Designing a nanobody against a 2'-5' RNA ligase family protein

The target, a 2'-5' RNA ligase family protein from Alphaproteobacteria: MLVIVSRLDIGAADRKWIEGIRRDHDPQRAIIDAHFTHVFPFAFSSTAEVISHAATIAASTDVVTFQLSKAAAVRDATAPRSLVFLLPTEGELEIRRLHDRLYSGVLAPMLRADIPFVSHVTVAAFDRNDEAERMARELEPFNTQGKLTAMDLLEFDGATVTELHRFQFR

The starting binder, a 115-residue nanobody: EVQLVESGGGLVQAGESLRLSCAASGSIDKYAIMGWYRQPPGKQREGVAAIKYDGITDYAESVKGRFAISKANAKNTVYLQMNSLRPEDTAVYYCKVWNDGKNYWGQGTQVTVSS

The predicted pose of the binder on its target:
């Protein structure tokens, strides 16, 4: 499975805070650090075509300045669990535009039109929704400012993540 | 290994001010985040204000412009100045410290605002 993400360029204190939450509550903490997902996991026969497409999009994408200052509990569509998201209150439109541009050309068929896109950073998973809701309430207020300077094409084989290519933004 | 003691709660009339204090003791990391939370009667606990190690603050929308969080690093103490108090500010107020992956909570101090 392939996926396209951006990792966070944030200050050391904010990184320690976010990764501290994930250490205790995020099953993916050991697989990948905190990130935005731009293109969700998909199967594709030609990695080279995906790289060419993503490179074209990245070449016309400016560095995104963002602010995370809201948290939400969201029921996971793929598993019987609830997730805690950090949501951008600045940079959301730029991330949405990047998502939409990536889901064009060779990747257009991979878009799940039945699932609305919400740009987010996942920090926790809970079996119980009330625990996720409590964490979301208790994380606020907060303010994490940062940048997205690149995006990464990753391969996920069920246990490990392999970085196939990194695309710098302009 | 962080201990928190709140003080400064009480009964006041609408429009008055209170200042809450939270003295923190124990091993506090330089990246610790300190904040104030409140639990109104019959409601879930909610965030009020937070302050990062570099002095950056953030507030719940319902208290912006009325409340101010500050800290005295030499005393390991965080303050909440509450101005223009309203009856809906009535709650138990808790100090919280996030320190090296763990959240520590104070015992709570009651604030009651009568009309």
């Amino acid at each position: 499975m392939l996926v396209i993400v951006s990792r966070l360029d944030i200050g050391a204190a904010d990184r320690k805070w976010i990764e501290g939450i994930r250490r205790d509550h995020d099953p993916q903490r050991a697989i990948i650090d905190a990130h935005f997902t731009h293109v969700f996991p998909f199967a594709f026969s030609s990695t080279a075509e995906v790289i060419s497409h993503a490179a074209t999009i990245a070449a016309s994408t400016d560095v995104v300045t963002f602010q995370l200052s809201k948290a939400a509990a969201v029921r996971d569509a793929t598993a019987p669990r609830s997730l805690v998201f950090l949501l951008p209150t600045e940079g959301e439109l730029e991330i949405r535009r990047l998502h939409d541009r990536l889901y064009s050309g060779v990747l257009a068929p991979m878009l799940r039109a039945d699932i609305p896109f919400v740009s987010h950073v996942t920090v926790a998973a809970f079996d119980r929704n009330d625990e996720a809701e409590r964490m979301a309430r208790e994380l606020e207020p907060f303010n994490t400012q940062g940048k997205l300077t690149a995006m990464d094409l990753l391969e996920f084989d069920g246990a490990t993540v392999t970085e196939l290519h990194r695309f710098q933004f302009r | 290994e962080v201990q928190l003691v709140e003080s400064g709660g009480g009964l006041v009339q609408a429009g008055e001010s209170l200042r809450l204090s939270c003295a923190a003791s124990g091993s506090i990391d330089k990246y610790a985040i300190m904040g104030w939370y409140r639990q109104p009667p019959g409601k879930q606990r909610e965030g009020v204000a937070a302050i990062k190690y570099d002095g950056i603050t953030d507030y719940a929308e319902s208290v912006k412009g009325r409340f101010a969080i500050s800290k005295a690093n030499a005393k390991n103490t965080v303050y909440l100045q509450m101005n223009s108090l309203r009856p809906e500010d009535t709650a138990v107020y808790y100090c919280k410290v996030w320190n090296d992956g763990k959240n520590y909570w104070g015992q709570g101090t009651q604030v009651t605002v009568s009309s």

The site has a helical part, including target residues A13, D14, K16 and W17, and a stretch from R137 to N143 that runs out of a helix into a loop. Numbering is sequential along each chain and follows no antibody scheme.

At the start, the binder's CDR1 and CDR3 loops cover the helical part, and its framework meets target R137 and E138. CDR2 lies along the target loop and also reaches A13 and D14. Each trial modifies the best design so far, called the reference. All structures and effects here come from computation, not from experiment.

Trial 1 replaces D to E at position 58, Y to H at position 59 and W to R at position 98, and is predicted to bind far worse. In the reference, binder D58 rests on target P141, F142 and N143, Y59 grazes P141, and W98 lies against K16 and W17. The variant has no reliable pose. Arginine beside the positive K16 may be unfavorable, but the three effects cannot be separated.

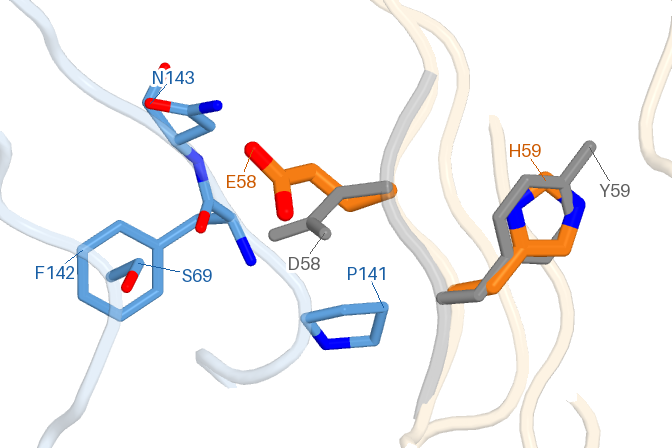
Replacements at 58 (D to E) and 59 (Y to H), overlaid on the reference pose near target P141, F142 and N143, with old side chains gray, new ones orange and target residues blue. Here and below, any dashes link polar atoms that lie close in one sampled model; only those that persist from model to model count as bonds in the text.

Trial 2, A to F at position 50 with G to Y at position 101, gives a much poorer predicted binder. Binder A50 only brushes target P141, and G101 brushes R23 and D24. No dependable complex emerges, perhaps because one or both aromatic rings lack room.

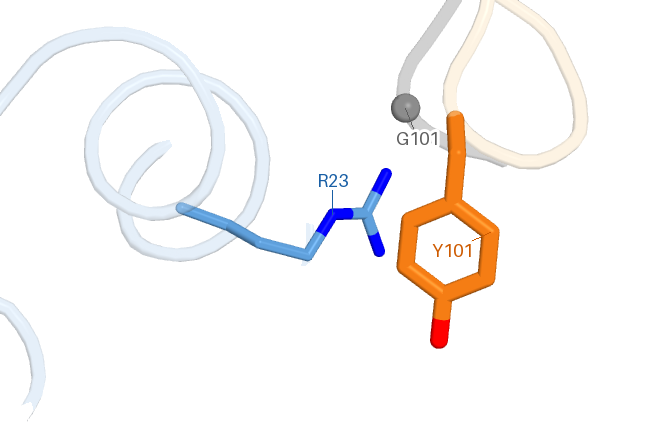
G to Y at position 101, overlaid on the reference pose near target R23.

Trial 3 makes one replacement, D to Q at position 100, which is predicted to be very damaging. The aspartate in CDR3 forms a salt bridge with target K16. Glutamine is longer and neutral, and the model cannot place this variant with confidence, which suggests that the short acid helps anchor the loop.

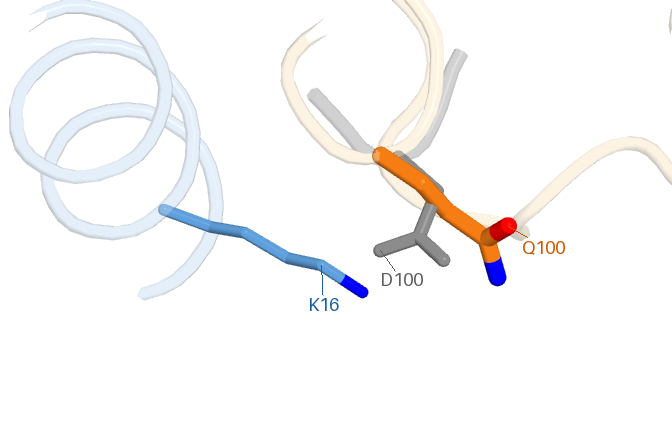
D to Q at position 100, with target K16.

In trial 4, Y to N at position 31 and W to M at position 98 are predicted to impair binding severely. Binder Y31 covers target A13 and K16, while W98 covers K16 and W17. The new pose is uncertain, but losing two broad rings plausibly leaves this helix too little to lean on.

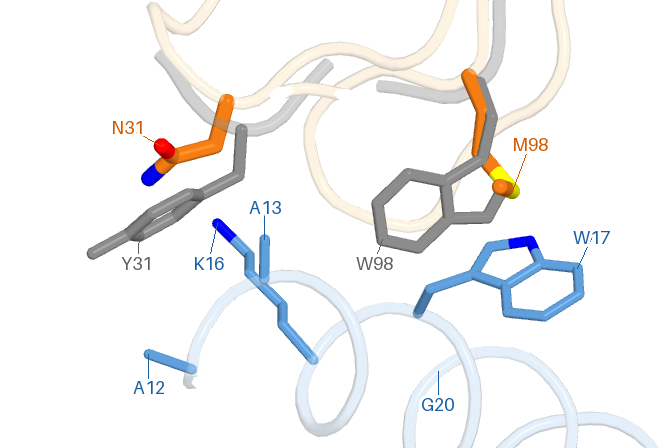
Replacements at 31 (Y to N) and 98 (W to M), overlaid on the reference pose near target A13, K16 and W17.

Trial 5 combines I to G at position 33, D to T at position 58 and G to D at position 101. The result is expected to be a much weaker binder. Glycine removes the side chain that sits on target W17, and the other replacements alter positions facing the P141 loop and R23 and D24. Without a trustworthy pose, the cause stays open.

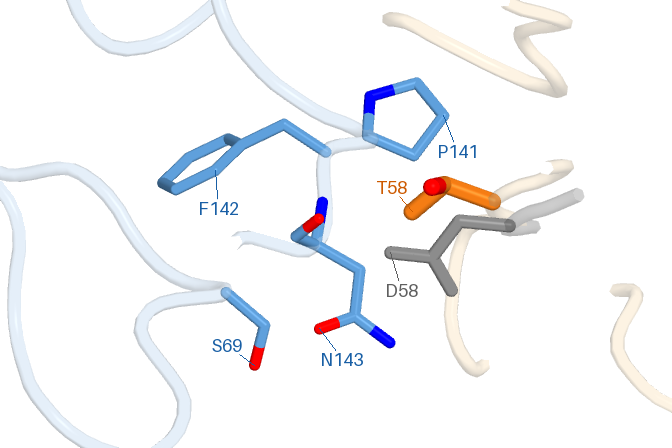
D to T at position 58, with target P141, F142 and N143.

Trial 6 is D to S at position 58 alone, and it is predicted to bind far better. Like the aspartate, serine lies against target P141 and F142, but it adds a hydrogen bond to the backbone of N143. A small, neutral hydroxyl probably suits this largely nonpolar patch better than a charge that must shed its water. This design becomes the reference.

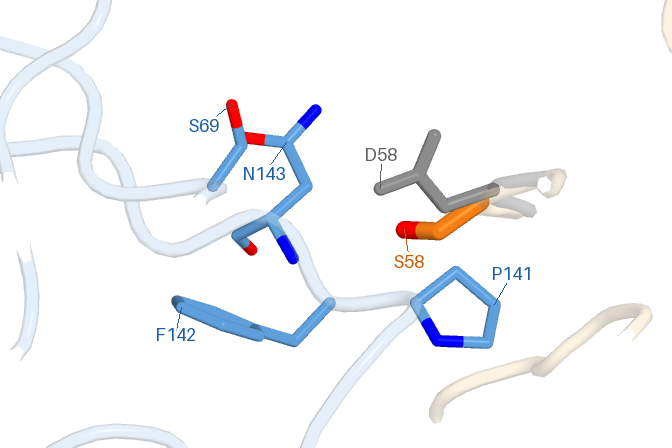
D to S at position 58, with target P141, F142 and N143.

Trial 7 tries A to L at position 50 and Y to M at position 59, a pair predicted to be highly damaging. Both binder positions make only glancing contact with target P141, before and after, so the contacts do not explain the loss.

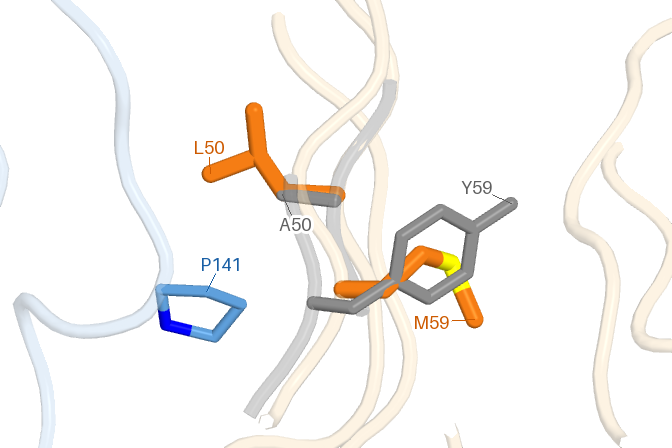
Replacements at 50 (A to L) and 59 (Y to M), with target P141.

With S to G at position 58, trial 8 is a far poorer predicted binder. Glycine gives up the packing on target F142 and the hydrogen bond to N143, keeping only a trace of contact with P141. Binder I56 now leans on N143 without making up the difference. Serine thus seems to contribute something of its own, beyond removing a charge.

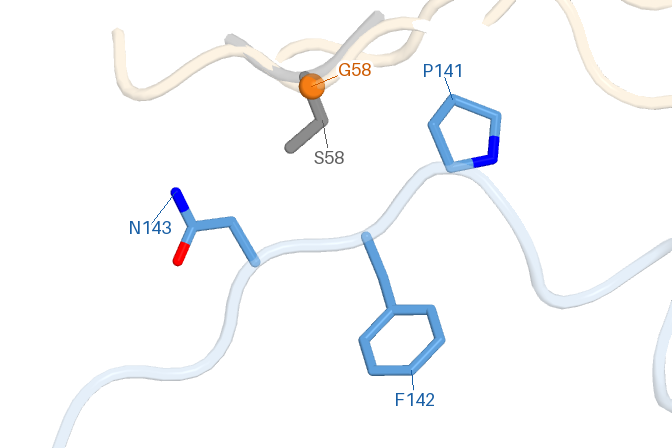
S to G at position 58, with target P141, F142 and N143.

Trial 9 brings I to L at position 33, S to R at position 58 and Y to R at position 59, and is expected to be a far weaker binder. It reshapes the residue on target W17 and puts two long, positive side chains by the P141 loop. No convincing pose results. Losing the serine is a reasonable suspect, though it is not tested alone here.

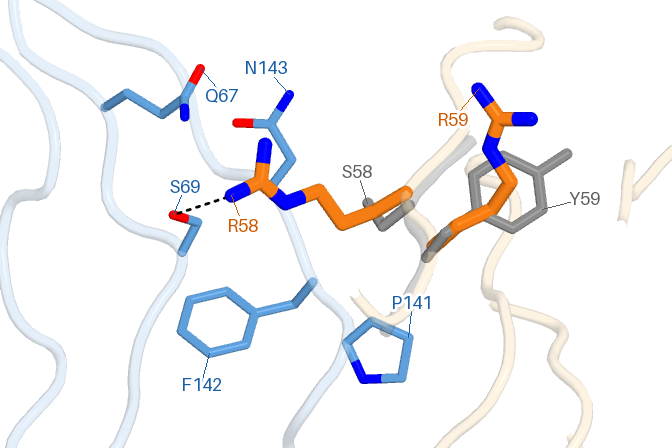
Replacements at 58 (S to R) and 59 (Y to R), with target P141, F142 and N143.

In trial 10, K to L at position 52 and D to E at position 100 are predicted to impair binding greatly. Binder K52 links both parts of the site, with a salt bridge to target D14 and a hydrogen bond to the N143 backbone. Leucine's side chain can make neither, while glutamate lengthens the acid that pairs with K16. The variant's placement is unresolved.

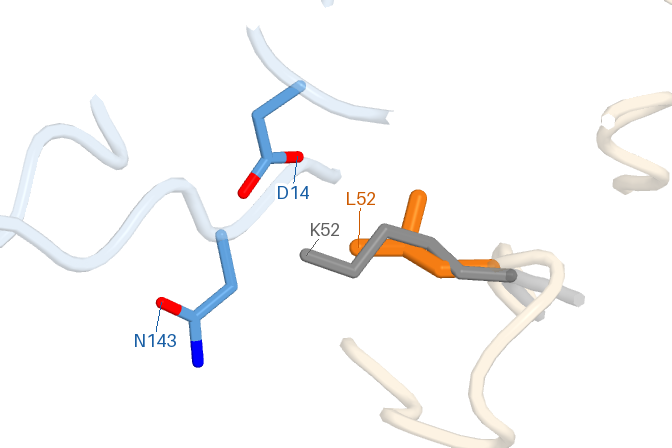
K to L at position 52, overlaid on the reference pose near target D14 and N143.

Trial 11 pairs I to R at position 33 with D to E at position 100, and is predicted to bind better. Arginine keeps the packing on target W17 and adds a salt bridge to D14, as its long stem and charged tip allow. E100 loses the salt bridge to K16 and only skims K16 and R23. The arginine is therefore the likelier source of the gain, though both replacements enter the new reference.

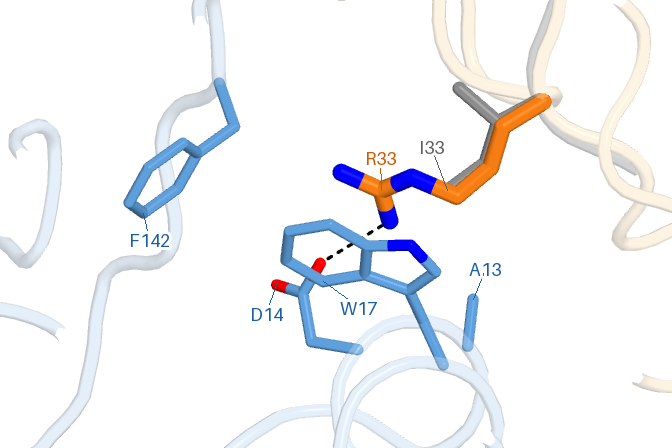
I to R at position 33, with target A13, D14, W17 and F142.

Trial 12 makes A to I at position 32, A to Q at position 50 and E to D at position 100. Together they are predicted to improve binding. The restored aspartate regains its salt bridge with target K16, Q50 lightly touches L139, P141 and F142, and position 32 still has no lasting contact. Elsewhere, binder Y31 gains packing on A12, and Y37 a hydrogen bond to the E140 backbone. The credit cannot be divided, and all three are carried into the reference.

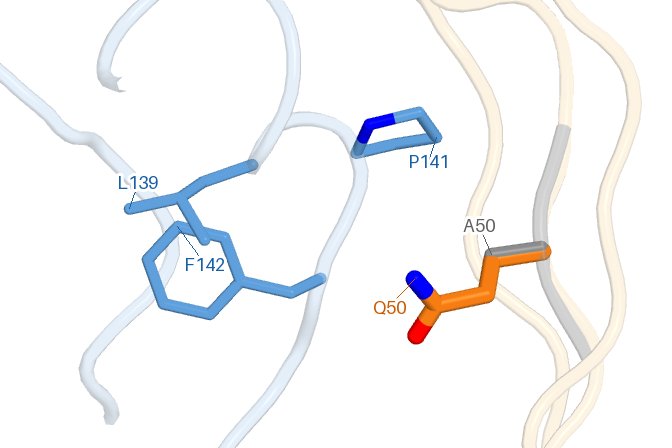
A to Q at position 50, with target L139, P141 and F142.

Trial 13, M to A at position 34 and W to E at position 98, is predicted to bind much worse. E98 makes a hydrogen bond to target W17 in place of tryptophan's packing on K16 and W17. CDR1 contacts also shift: binder I32 gains K16 and R33 gains backbone hydrogen bonds to L139 and P141, but D29 loses its bridge to K16 and Y31 leaves A12 and A13. Position 34 has no steady target contact, so alanine may act by loosening the nanobody's core.

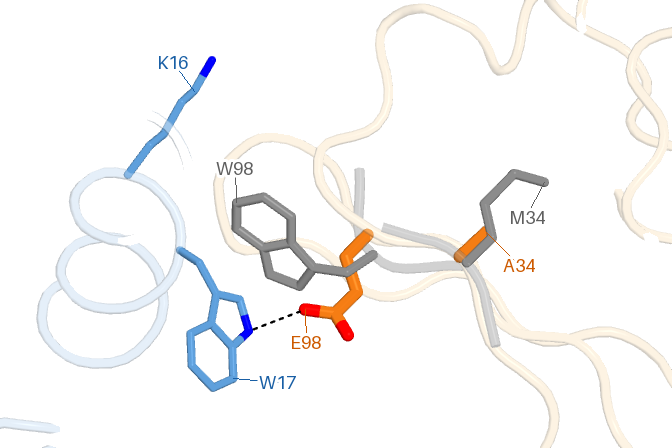
Replacements at 98 (W to E) and 34 (M to A), with target K16 and W17.

Trial 14 takes W to E at position 98 with N to T at position 103, and is a poorer predicted binder. Position 103 makes no steady contact either way. E98 again trades packing for a hydrogen bond to target W17, which suggests that one polar contact cannot substitute for the broad ring.

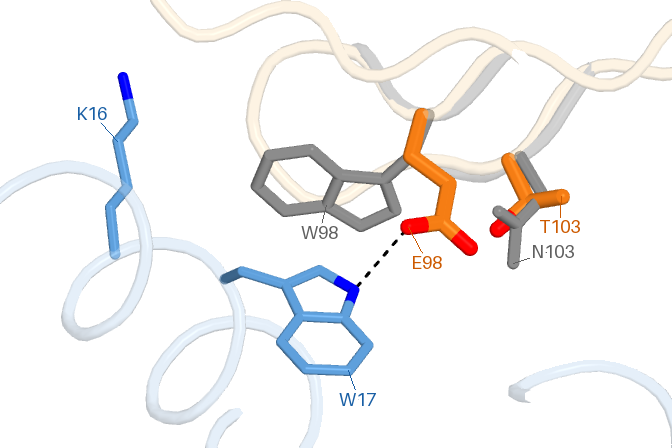
Replacements at 98 (W to E) and 103 (N to T), with target K16 and W17.

Trial 15 joins W to E at position 98 to D to E at position 100, and is expected to be a weaker binder. E98 hardly reaches target W17. E100 rests on K16 and bonds to R23 through its own backbone, but forms no salt bridge. Binder D29 also loses its bridge to K16, Y31 its contact with A12, and Y37 its bond to E140. Extra negative charge near K16 apparently does not make up for a poor fit.

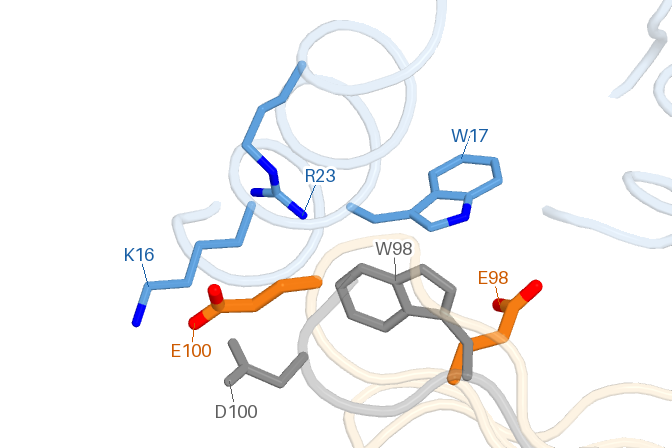
Replacements at 98 (W to E) and 100 (D to E), with target K16, W17 and R23.

Trial 16 tests K to L at position 52 by itself, and it is predicted to be severely damaging. The salt bridge to target D14 and the hydrogen bond to N143 both vanish, and leucine finds no lasting contact. Even with binder R33 available to pair with D14, the lysine appears to be needed.

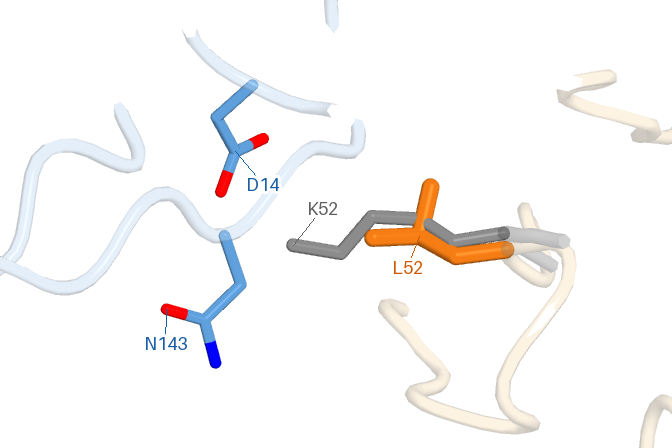
K to L at position 52, with target D14 and N143.

In trial 17, Y to F at position 31 and R to L at position 33 give a much poorer predicted binder. L33 still lies on target W17 but cannot pair with D14, and F31 loses steady contact with A12, A13 and K16. Binder W98 moves from K16 to G20 and D100 gains a salt bridge to R23, while the D29 bridge to K16 and the Y37 bond to E140 disappear. Losing the charge, the hydroxyl or both seems to shift the binder along the helix.

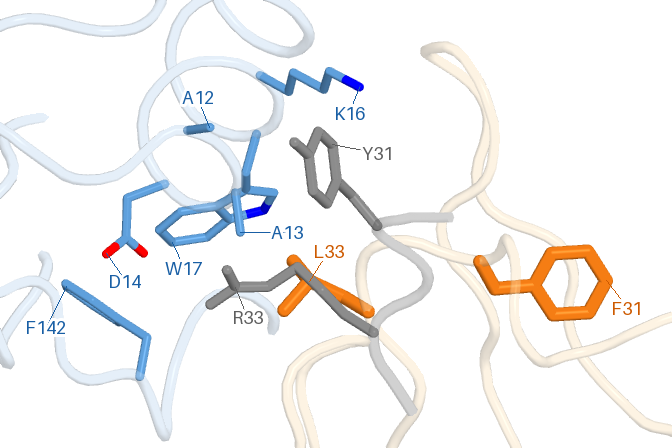
Replacements at 31 (Y to F) and 33 (R to L), with target A13, D14, K16 and W17.

Trial 18 combines K to L at position 52, W to E at position 98 and D to E at position 100, and is predicted to bind far worse. These residues grip target D14, N143, K16 and W17 in the reference. No credible pose remains, consistent with the losses in trials 15 and 16.

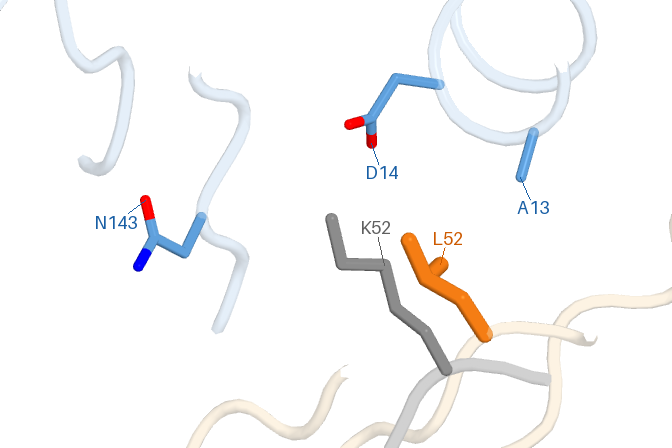
K to L at position 52, with target A13, D14 and N143.

The best design overall comes from trial 12. It carries I32, R33, Q50 and S58, with D100 restored, and is predicted to bind far better than the start, with a confidently modelled interface.

Its sequence: EVQLVESGGGLVQAGESLRLSCAASGSIDKYIRMGWYRQPPGKQREGVAQIKYDGITSYAESVKGRFAISKANAKNTVYLQMNSLRPEDTAVYYCKVWNDGKNYWGQGTQVTVSS

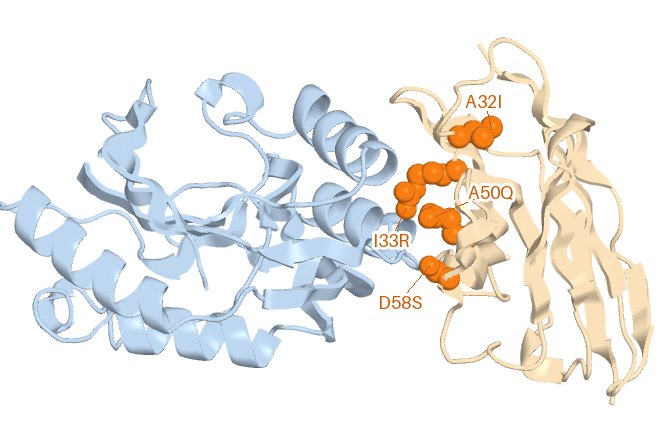
The whole final complex, with the target pale blue, the binder pale orange and side chains that differ from the start as orange spheres.

Against this target, the predictions favor positive side chains around D14: lysine at binder position 52, which also reaches the N143 backbone, and arginine at 33, which also covers W17. Around target K16 they favor aspartates at 29 and 100, with tyrosine at 31 and tryptophan at 98 lying against the helix. The two aromatics were only replaced alongside other residues, so that evidence is less direct.

On target P141 and F142, the predictions favor a small, neutral side chain at 58. Serine does best of those tried, although its hydrogen bond to N143 is absent from the final model. Framework residues Y37, R45 and W105, with K96 of CDR3, hold target E138, but none was varied. The individual worth of I32 and Q50 is unknown.

The clearest things to avoid, by these predictions, are leucine at 52, glycine or aspartate at 58, and glutamine at 100. Glutamate at 100 never reproduces the salt bridge to target K16, and every variant that gives up W98 is predicted to bind worse.